Side-chain changes in a minibinder against an archaeal putative gamma-glutamylcyclotransferase

An arginine on one of the target's helices stands out at this site, meeting both acidic and aromatic side chains of the starting 88-residue minibinder. The target is a putative gamma-glutamylcyclotransferase from Archaea, possibly a single domain of it. All structures and effects on binding described here are computed predictions, not laboratory measurements.

Target sequence: MLVFVYGTLTEPERVATVLGDEDDAHYEFAGRATLEGLHRIDGRYPTLVPGGSVDGRLLAVGDAGLERLDRYEGVERGLYVRVAVPVTGAAGTASEQCWVYVGDPDRLGVDATWPGEGALRERVRTLVSRSDAVVRNHE

Starting binder: NSLSPAQKKFIRYLKKQFPHSGGPPLYDMLEGLIRLFRSGKGASFEEIKRLVLAIAEDESLSDEEKIAKLRKLVAKLEAEAASASSSQ

Predicted starting complex, target first:
Amino acid sequence: MLVFVYGTLTEPERVATVLGDEDDAHYEFAGRATLEGLHRIDGRYPTLVPGGSVDGRLLAVGDAGLERLDRYEGVERGLYVRVAVPVTGAAGTASEQCWVYVGDPDRLGVDATWPGEGALRERVRTLVSRSDAVVRNHE
Amino acid sequence: NSLSPAQKKFIRYLKKQFPHSGGPPLYDMLEGLIRLFRSGKGASFEEIKRLVLAIAEDESLSDEEKIAKLRKLVAKLEAEAASASSSQ
């Protein structure tokens, strides 16, 4: 599975510390990429907001690795949500999509509003679909 | 500058002590500790381990309090290691 990362998880040492000592948590950086349709803003930790683009990296993980990243990003307590985004030029997978973490603006102390209705995850999913947001792999 | 087996085991032990608080603040602290171990400067591994365990095993502290105190401790130890290698 691919994850597009744009904050602390772009750092190989951080990923190695989060994932690198577990038997089932294999990982590999699968190259640089650009997420179009969202851009980075910094609060307590980095997050994404509608519009623009952001450079980042693709991280290949298995199921155990994805679970560890969800814990790291505080998904269970709503700090970040994980949403699917289409990928073009994908490396290291047959998947047409990758995962992206989007942080709750209020919890991260950023002044941003996601349009639409419902919980953050659904508002992000709707915007990604409506705006044709996409991750472009840099080959 | 790789970590010794004992240092790796200690890092793994610390990760297990915070199963529900495993976000960026914990890993900021762990990375500081790894840098300190790799530098080979300042306090010995045994002294660092003793100081860290005094906080990590303090049952009067919440996990959040432990992580905050450990971040401060590690930052202090890194500063002391840097001063030990300069014209002090």

That arginine, target Arg14, forms salt bridges with Asp28 and Glu31 on the binder's second helix. Each step changes the binder and is compared with the reference, the best design up to that point.

1. G23F and Y27F alter the second helix, where Gly23 grazes target Tyr72 and Tyr27 lies against target Arg14, Thr17, Val18 and Tyr72. Carrying both, the binder is predicted to bind far more weakly than the reference. No reliable placement emerges. Added bulk at 23 or the missing hydroxyl at 27 could be responsible.

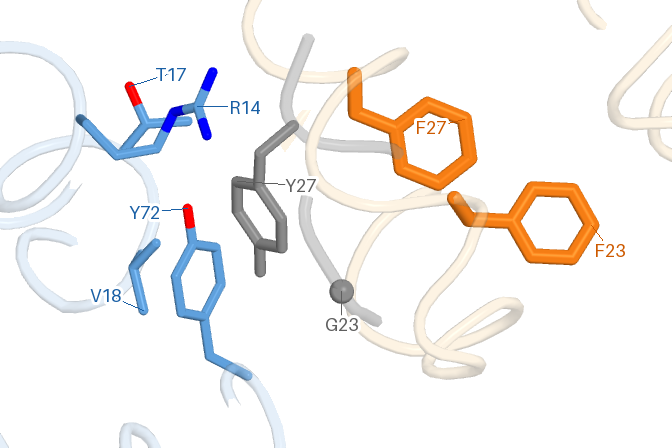
Y27F and G23F, laid onto the earlier pose beside target Arg14, Thr17, Val18 and Tyr72, with old side chains gray, new ones orange and target residues blue. Dashes in these pictures mark polar contacts in a single prediction; the text counts only contacts that most of the models share.

2. G23L enlarges the same glycine, and E31D shortens Glu31, which meets target Arg14 through a salt bridge, packing and a hydrogen bond to its backbone. Due to these changes, the modelled interaction is undermined. Asp31 keeps the salt bridge and hydrogen-bonds to target Thr17, which binder Ile34 now also contacts. Leu23 rests on target Tyr72 while binder Pro24 loses it, suggesting that the leucine displaces its neighbour.

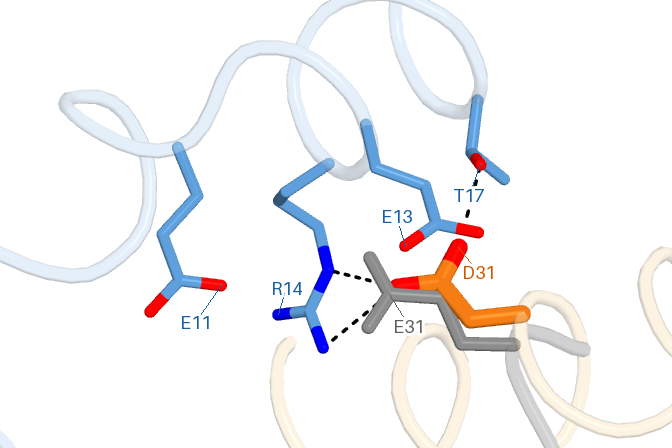
E31D beside target Glu13, Arg14 and Thr17.

3. E31S removes the acid paired with target Arg14, and I34V trims a side chain at the fringe of target Glu13 and Thr17. In terms of predicted binding, the pair makes the binder inferior to the reference. Ser31 hardly reaches Arg14, and Val34 makes no lasting contact. The lost salt bridge is the likelier cause.

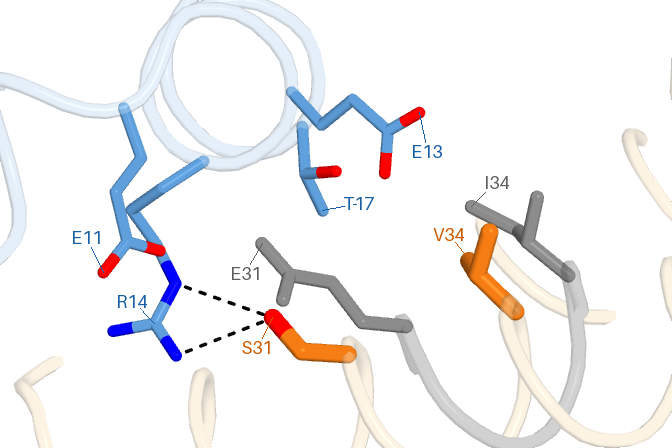
E31S and I34V beside target Glu13, Arg14 and Thr17.

4. R12K replaces a first-helix arginine that skims target Asp21, while Y27E replaces the ring against target Arg14, Thr17, Val18 and Tyr72. Our model estimates that they greatly diminish binding, and it cannot place the binder with confidence. R12K conserves charge, so suspicion falls on putting a carboxylate against a partly nonpolar surface.

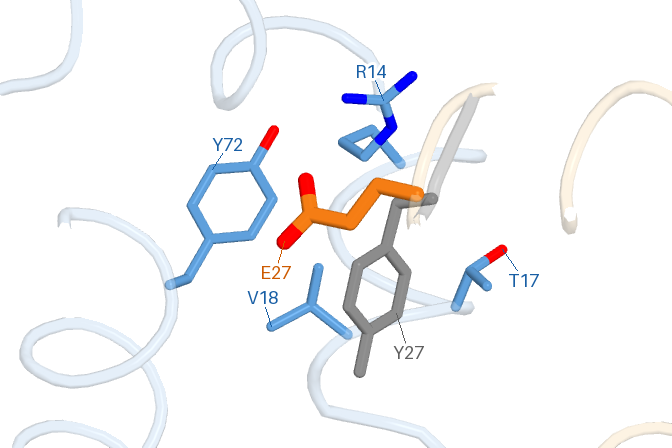
Y27E, laid onto the earlier pose beside target Arg14, Thr17, Val18 and Tyr72.

5. K15N replaces a first-helix lysine that forms a salt bridge with target Asp21 and hydrogen-bonds to the backbone of target Thr17; L30F enlarges a leucine just brushing Thr17. Next to the reference, this variant is expected to bind much worse. Its position on the target is unresolved. Asparagine lacks lysine's reach and charge, although crowding by Phe30 may contribute.

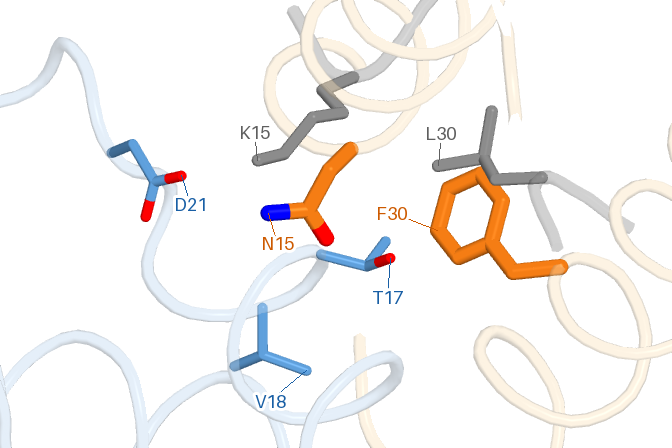
K15N and L30F beside target Thr17, Val18 and Asp21.

6. Y27I and E31K replace the ring and one of the acids that contact target Arg14. The predicted result is a severe setback, with no dependable binding geometry. Isoleucine cannot supply a broad aromatic face, and lysine brings positive charge toward the arginine; either might suffice.

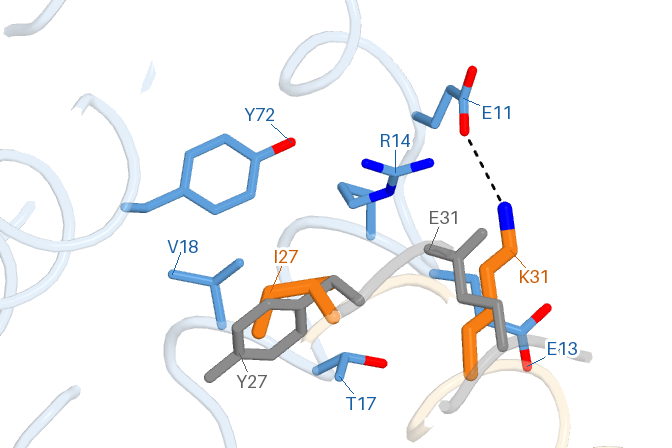
Y27I and E31K beside target Glu13, Arg14, Thr17, Val18 and Tyr72.

7. G22Y adds a ring to a loop glycine that lightly touches target Arg71 and Tyr72, and K69R alters a fourth-helix residue without steady contacts. Carrying these, the binder is predicted to bind more strongly, and it becomes the reference. Tyr22 settles among target Tyr45, Glu73, Leu79 and Tyr80, hydrogen-bonding to Tyr80, and binder Gly23 gains a backbone-to-backbone hydrogen bond with target Tyr72. Arg69 still makes no stable contact, so the newly covered surface probably explains the gain.

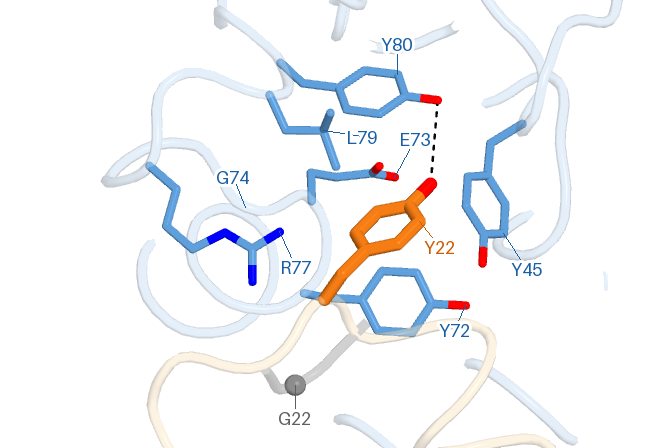
G22Y, with the old binder laid onto the new pose, beside target Tyr45, Glu73, Leu79 and Tyr80.

8. R12T shortens the arginine near target Asp21, and P24E replaces a proline resting on target Tyr45 and Tyr72 at the start of the second helix. Due to the pair, the computed interaction is badly undermined. Thr12 makes no lasting contact. Glu24 touches both tyrosines and hydrogen-bonds to target Thr8, but the hydrogen bonds from binder His20 to target Glu76 and from Tyr22 to target Tyr80 disappear. Burying a charge between aromatic rings may be costly.

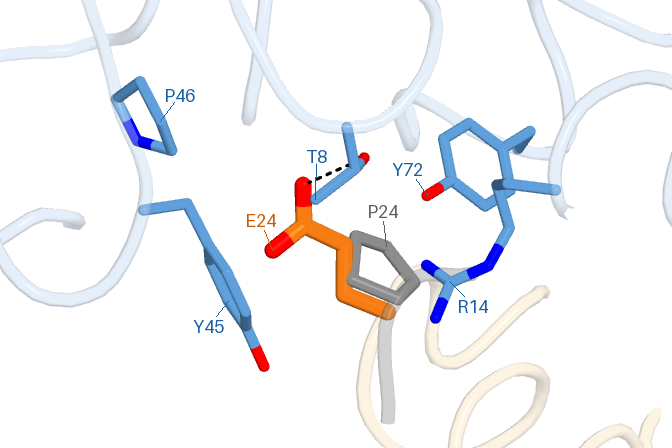
P24E beside target Thr8, Tyr45 and Tyr72.

9. P19E replaces a loop proline at the edge of target Arg71, and P24V replaces the proline on target Tyr45 and Tyr72. In terms of predicted binding, they make the binder superior to the reference, and both are carried forward. Glu19 forms a salt bridge with Arg71, and Val24 contacts target Thr8 as well as both tyrosines. Binder Tyr22 gains packing with Tyr72 but loses its hydrogen bond to target Tyr80. Charge pairing and a snug nonpolar fit may both help.

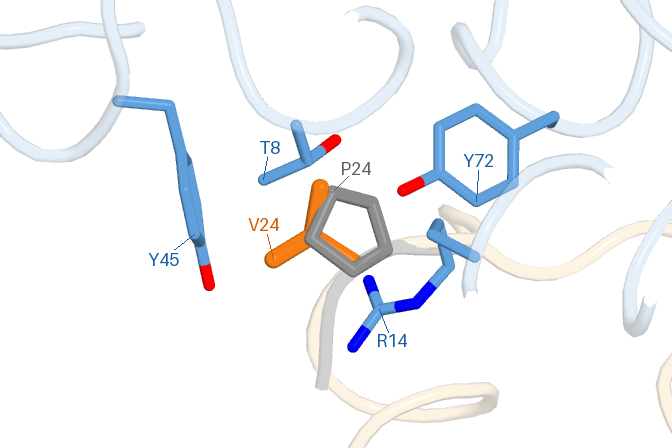
P24V beside target Thr8, Tyr45 and Tyr72.

10. K15N removes the lysine linked to target Thr17 and Asp21, while G23Q adds a side chain where the backbone hydrogen-bonds to target Tyr72. Our model estimates sharply diminished binding and finds no trustworthy arrangement. Both positions have featured in earlier setbacks, so neither can be singled out.

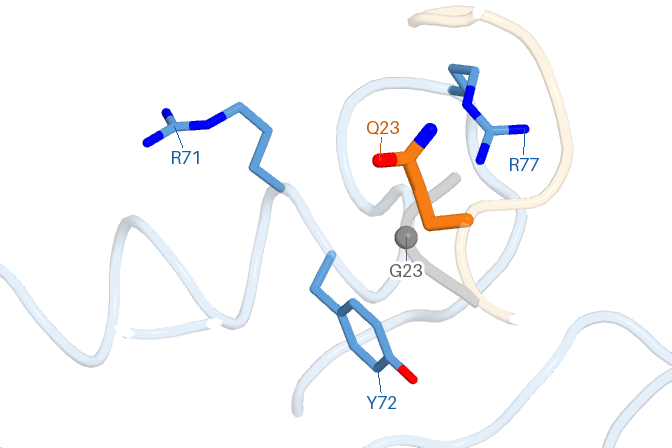
G23Q beside target Arg71, Tyr72 and Arg77.

11. Y22F removes the hydroxyl from the ring amid target Tyr45, Tyr72, Glu73, Leu79 and Tyr80, and Y27V shrinks the ring beside target Arg14. Next to the reference, the variant is predicted to bind far worse. Val27 retains the tyrosine's partners, but Phe22 shifts to target Val18, Arg71 and Tyr72. Binder His20 and Gly23 lose their hydrogen bonds, and Val24 leaves target Thr8. The whole loop appears to reseat, perhaps because valine fills less space.

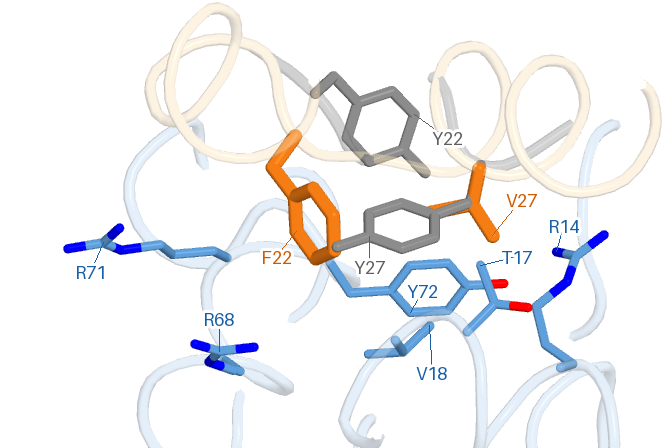
Y22F and Y27V, with the old binder laid onto the new pose, beside target Arg14, Val18, Arg71 and Tyr72.

12. K15A truncates the lysine reaching target Thr17 and Asp21, and D28E lengthens an acid paired with target Arg14. In summary, the prediction is a major setback. Ala15 has no steady partner, and Glu28 only grazes Arg14. Both salt bridges are gone, which plausibly explains the loss and suggests that length matters at 28 as well as charge.

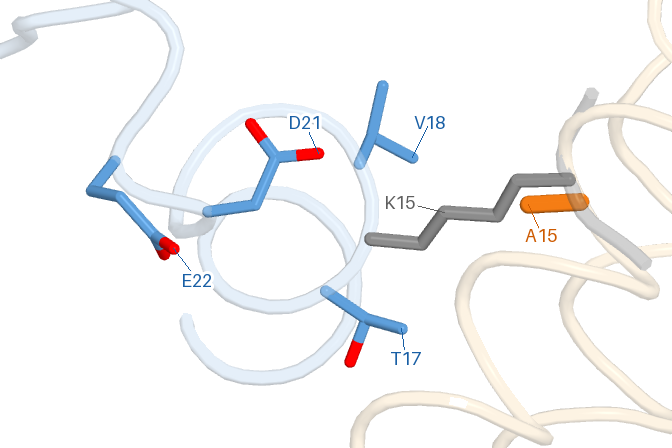
K15A beside target Thr17, Val18 and Asp21.

13. E19D shortens the acid paired with target Arg71, and Y22E replaces the ring lying between target Tyr45 and Leu79. Carrying both, the binder is predicted to be about as strong as the reference, which is retained. Asp19 pairs with target Arg68 and Arg71. Glu22 forms a salt bridge with target Arg44, hydrogen-bonds to Tyr45 and still touches Leu79. These gains may offset the losses: binder His20 leaves target Glu76, Val24 leaves target Thr8 and Tyr72, and Glu31 approaches the like-charged target Glu13.

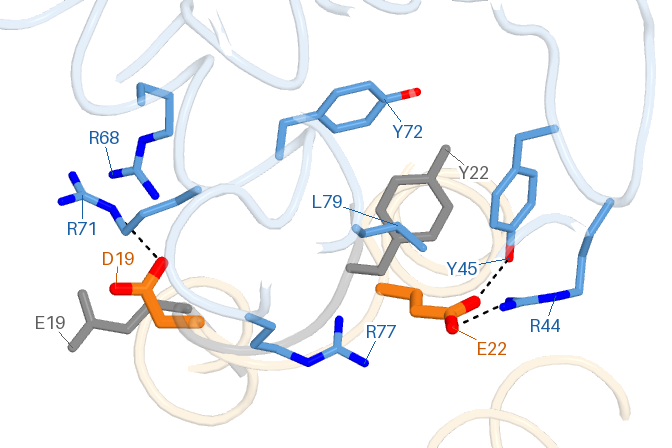
Y22E and E19D beside target Arg44, Tyr45, Arg68, Arg71 and Leu79.

14. Y22V shrinks that same loop tyrosine, and P25L replaces a proline in marginal contact with target Tyr45. Due to these changes, the predicted interaction is weakened. Val22 retains only Tyr45, and Leu25 remains marginal. Binder Val24 loses target Thr8, and Glu31 again nears target Glu13. Valine apparently gives up the ring's coverage without compensating polar contacts.

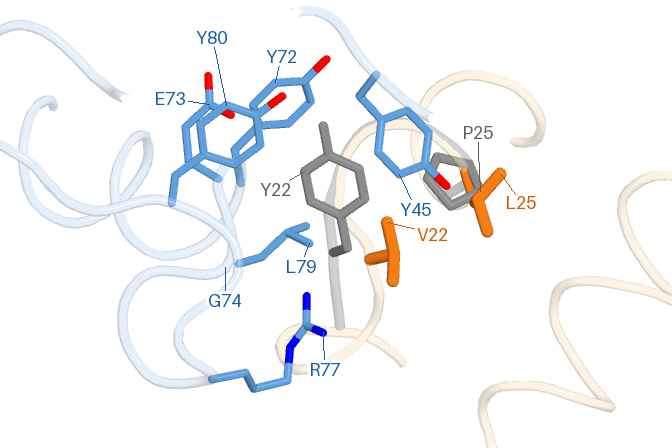
Y22V and P25L beside target Tyr45, Tyr72, Glu73, Leu79 and Tyr80.

15. L26I alters a second-helix residue with no persistent contact, and E31D shortens the acid that touches target Thr17 and pairs with target Arg14. In terms of computed binding, the variant is on par with the reference, which stays. Ile26 remains uninvolved, while Asp31 keeps the salt bridge and hydrogen-bonds to Thr17. Either acid seems acceptable, pointing to G23L as the likelier problem in step 2.

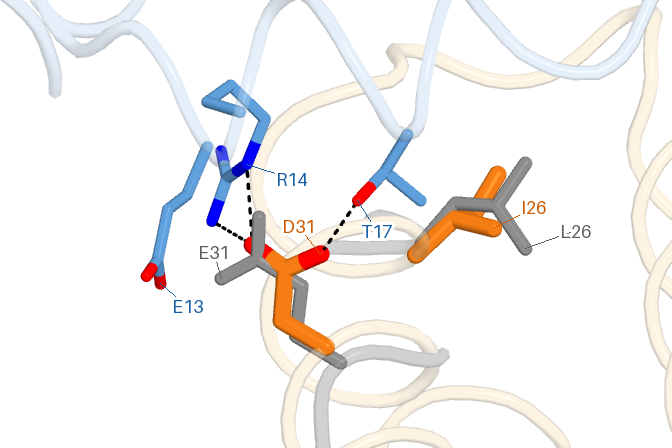
E31D and L26I beside target Glu13, Arg14 and Thr17.

16. Y22R replaces the loop ring that reaches target Leu79 and Tyr80, and V24W enlarges the valine against target Thr8, Tyr45 and Tyr72. Our model estimates greatly diminished binding, with no convincing placement. Tryptophan may overfill the valine's space, and arginine may be repelled by nearby target arginines.

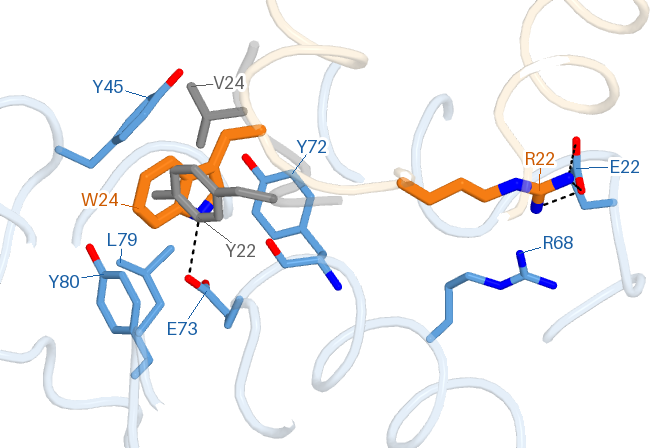
V24W and Y22R beside target Tyr45, Tyr72, Leu79 and Tyr80.

17. K15H replaces the lysine paired with target Asp21, and E19Y the glutamate paired with target Arg71. Next to the reference, this variant is expected to bind much worse. His15 scarcely reaches Asp21, while Tyr19 lies against Arg71 and hydrogen-bonds to it. Binder His20 loses target Glu76, and Val24 loses target Thr8. Largely neutral rings seem poor substitutes for these charge pairs.

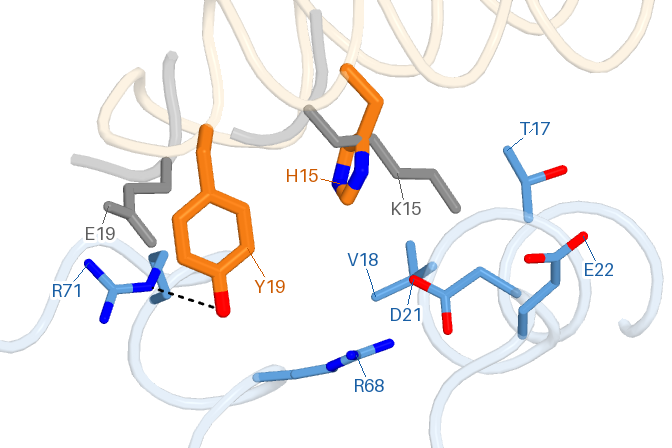
K15H and E19Y beside target Thr17, Asp21 and Arg71.

18. V24F enlarges the valine on target Thr8, Tyr45 and Tyr72, and E64D shortens a fourth-helix acid lacking stable contacts. The predicted result is a setback. Asp64 merely brushes target Arg77. Phe24 keeps the valine's partners and adds target Tyr80, but binder Tyr22 leaves target Tyr45, Tyr72 and Glu73 and meets Arg77. The two binder rings probably compete for space.

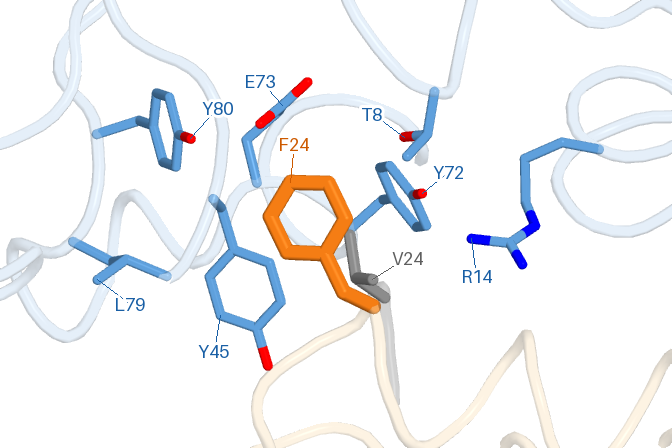
V24F beside target Thr8, Tyr45, Tyr72 and Tyr80.

19. K15L replaces the lysine bonded to target Thr17 and Asp21, and P25T replaces the proline skimming target Tyr45. Carrying these, the binder is predicted to be far weaker than the reference. No credible complex is obtained. Leucine can make neither of lysine's polar contacts, a likely cause, though P25T is not tested separately.

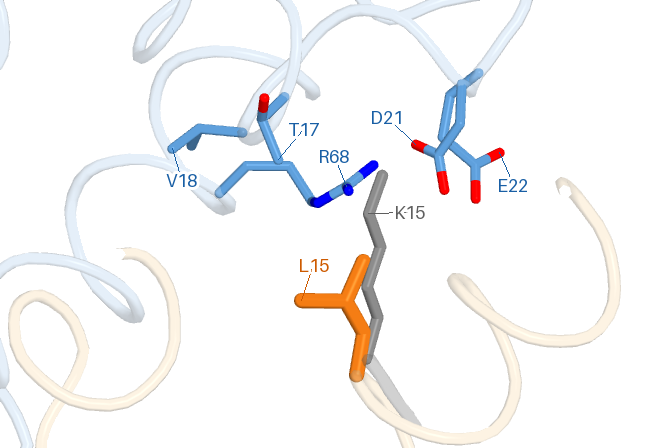
K15L beside target Thr17, Val18 and Asp21.

The best design overall comes from step 9 and carries P19E, G22Y, P24V and K69R. It is predicted to bind far better than the starting binder, with a confidently modelled interface.

Final binder: NSLSPAQKKFIRYLKKQFEHSYGVPLYDMLEGLIRLFRSGKGASFEEIKRLVLAIAEDESLSDEEKIARLRKLVAKLEAEAASASSSQ

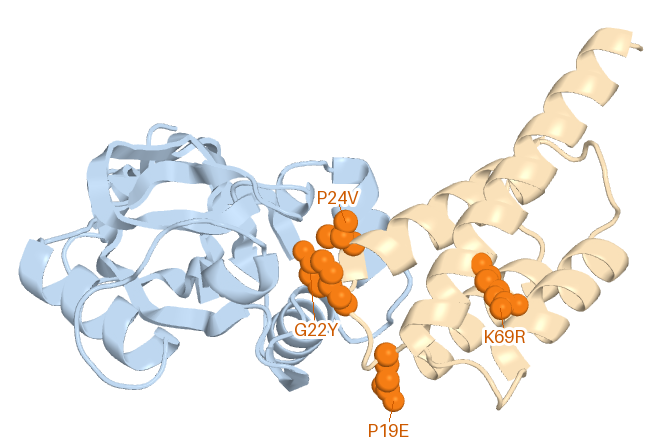
The final complex, with the target pale blue, the binder pale orange and side chains that differ from the start as orange spheres.

The predictions favor a binder that combines aromatic packing with complementary charges. Tyr27 covers target Arg14, Thr17, Val18 and Tyr72, and Lys15 reaches target Asp21 and the Thr17 backbone. Every variant replacing either fares far worse in the model, though always alongside a second change. Target Arg14 is best met by aspartate at binder position 28 and either acid at 31, and target Arg71 by an acid at 19, with binder His20 bonding to target Glu76.

Around target Tyr45 and Tyr72, the predictions favor tyrosine at binder position 22, glycine at 23 and a compact nonpolar valine at 24. Glutamate at 22 is a comparable alternative when accompanied by Asp19. They disfavor a side chain at 23, an acid or large ring at 24, valine or arginine at 22, and removal or reversal of the charges facing target Arg14 and Asp21.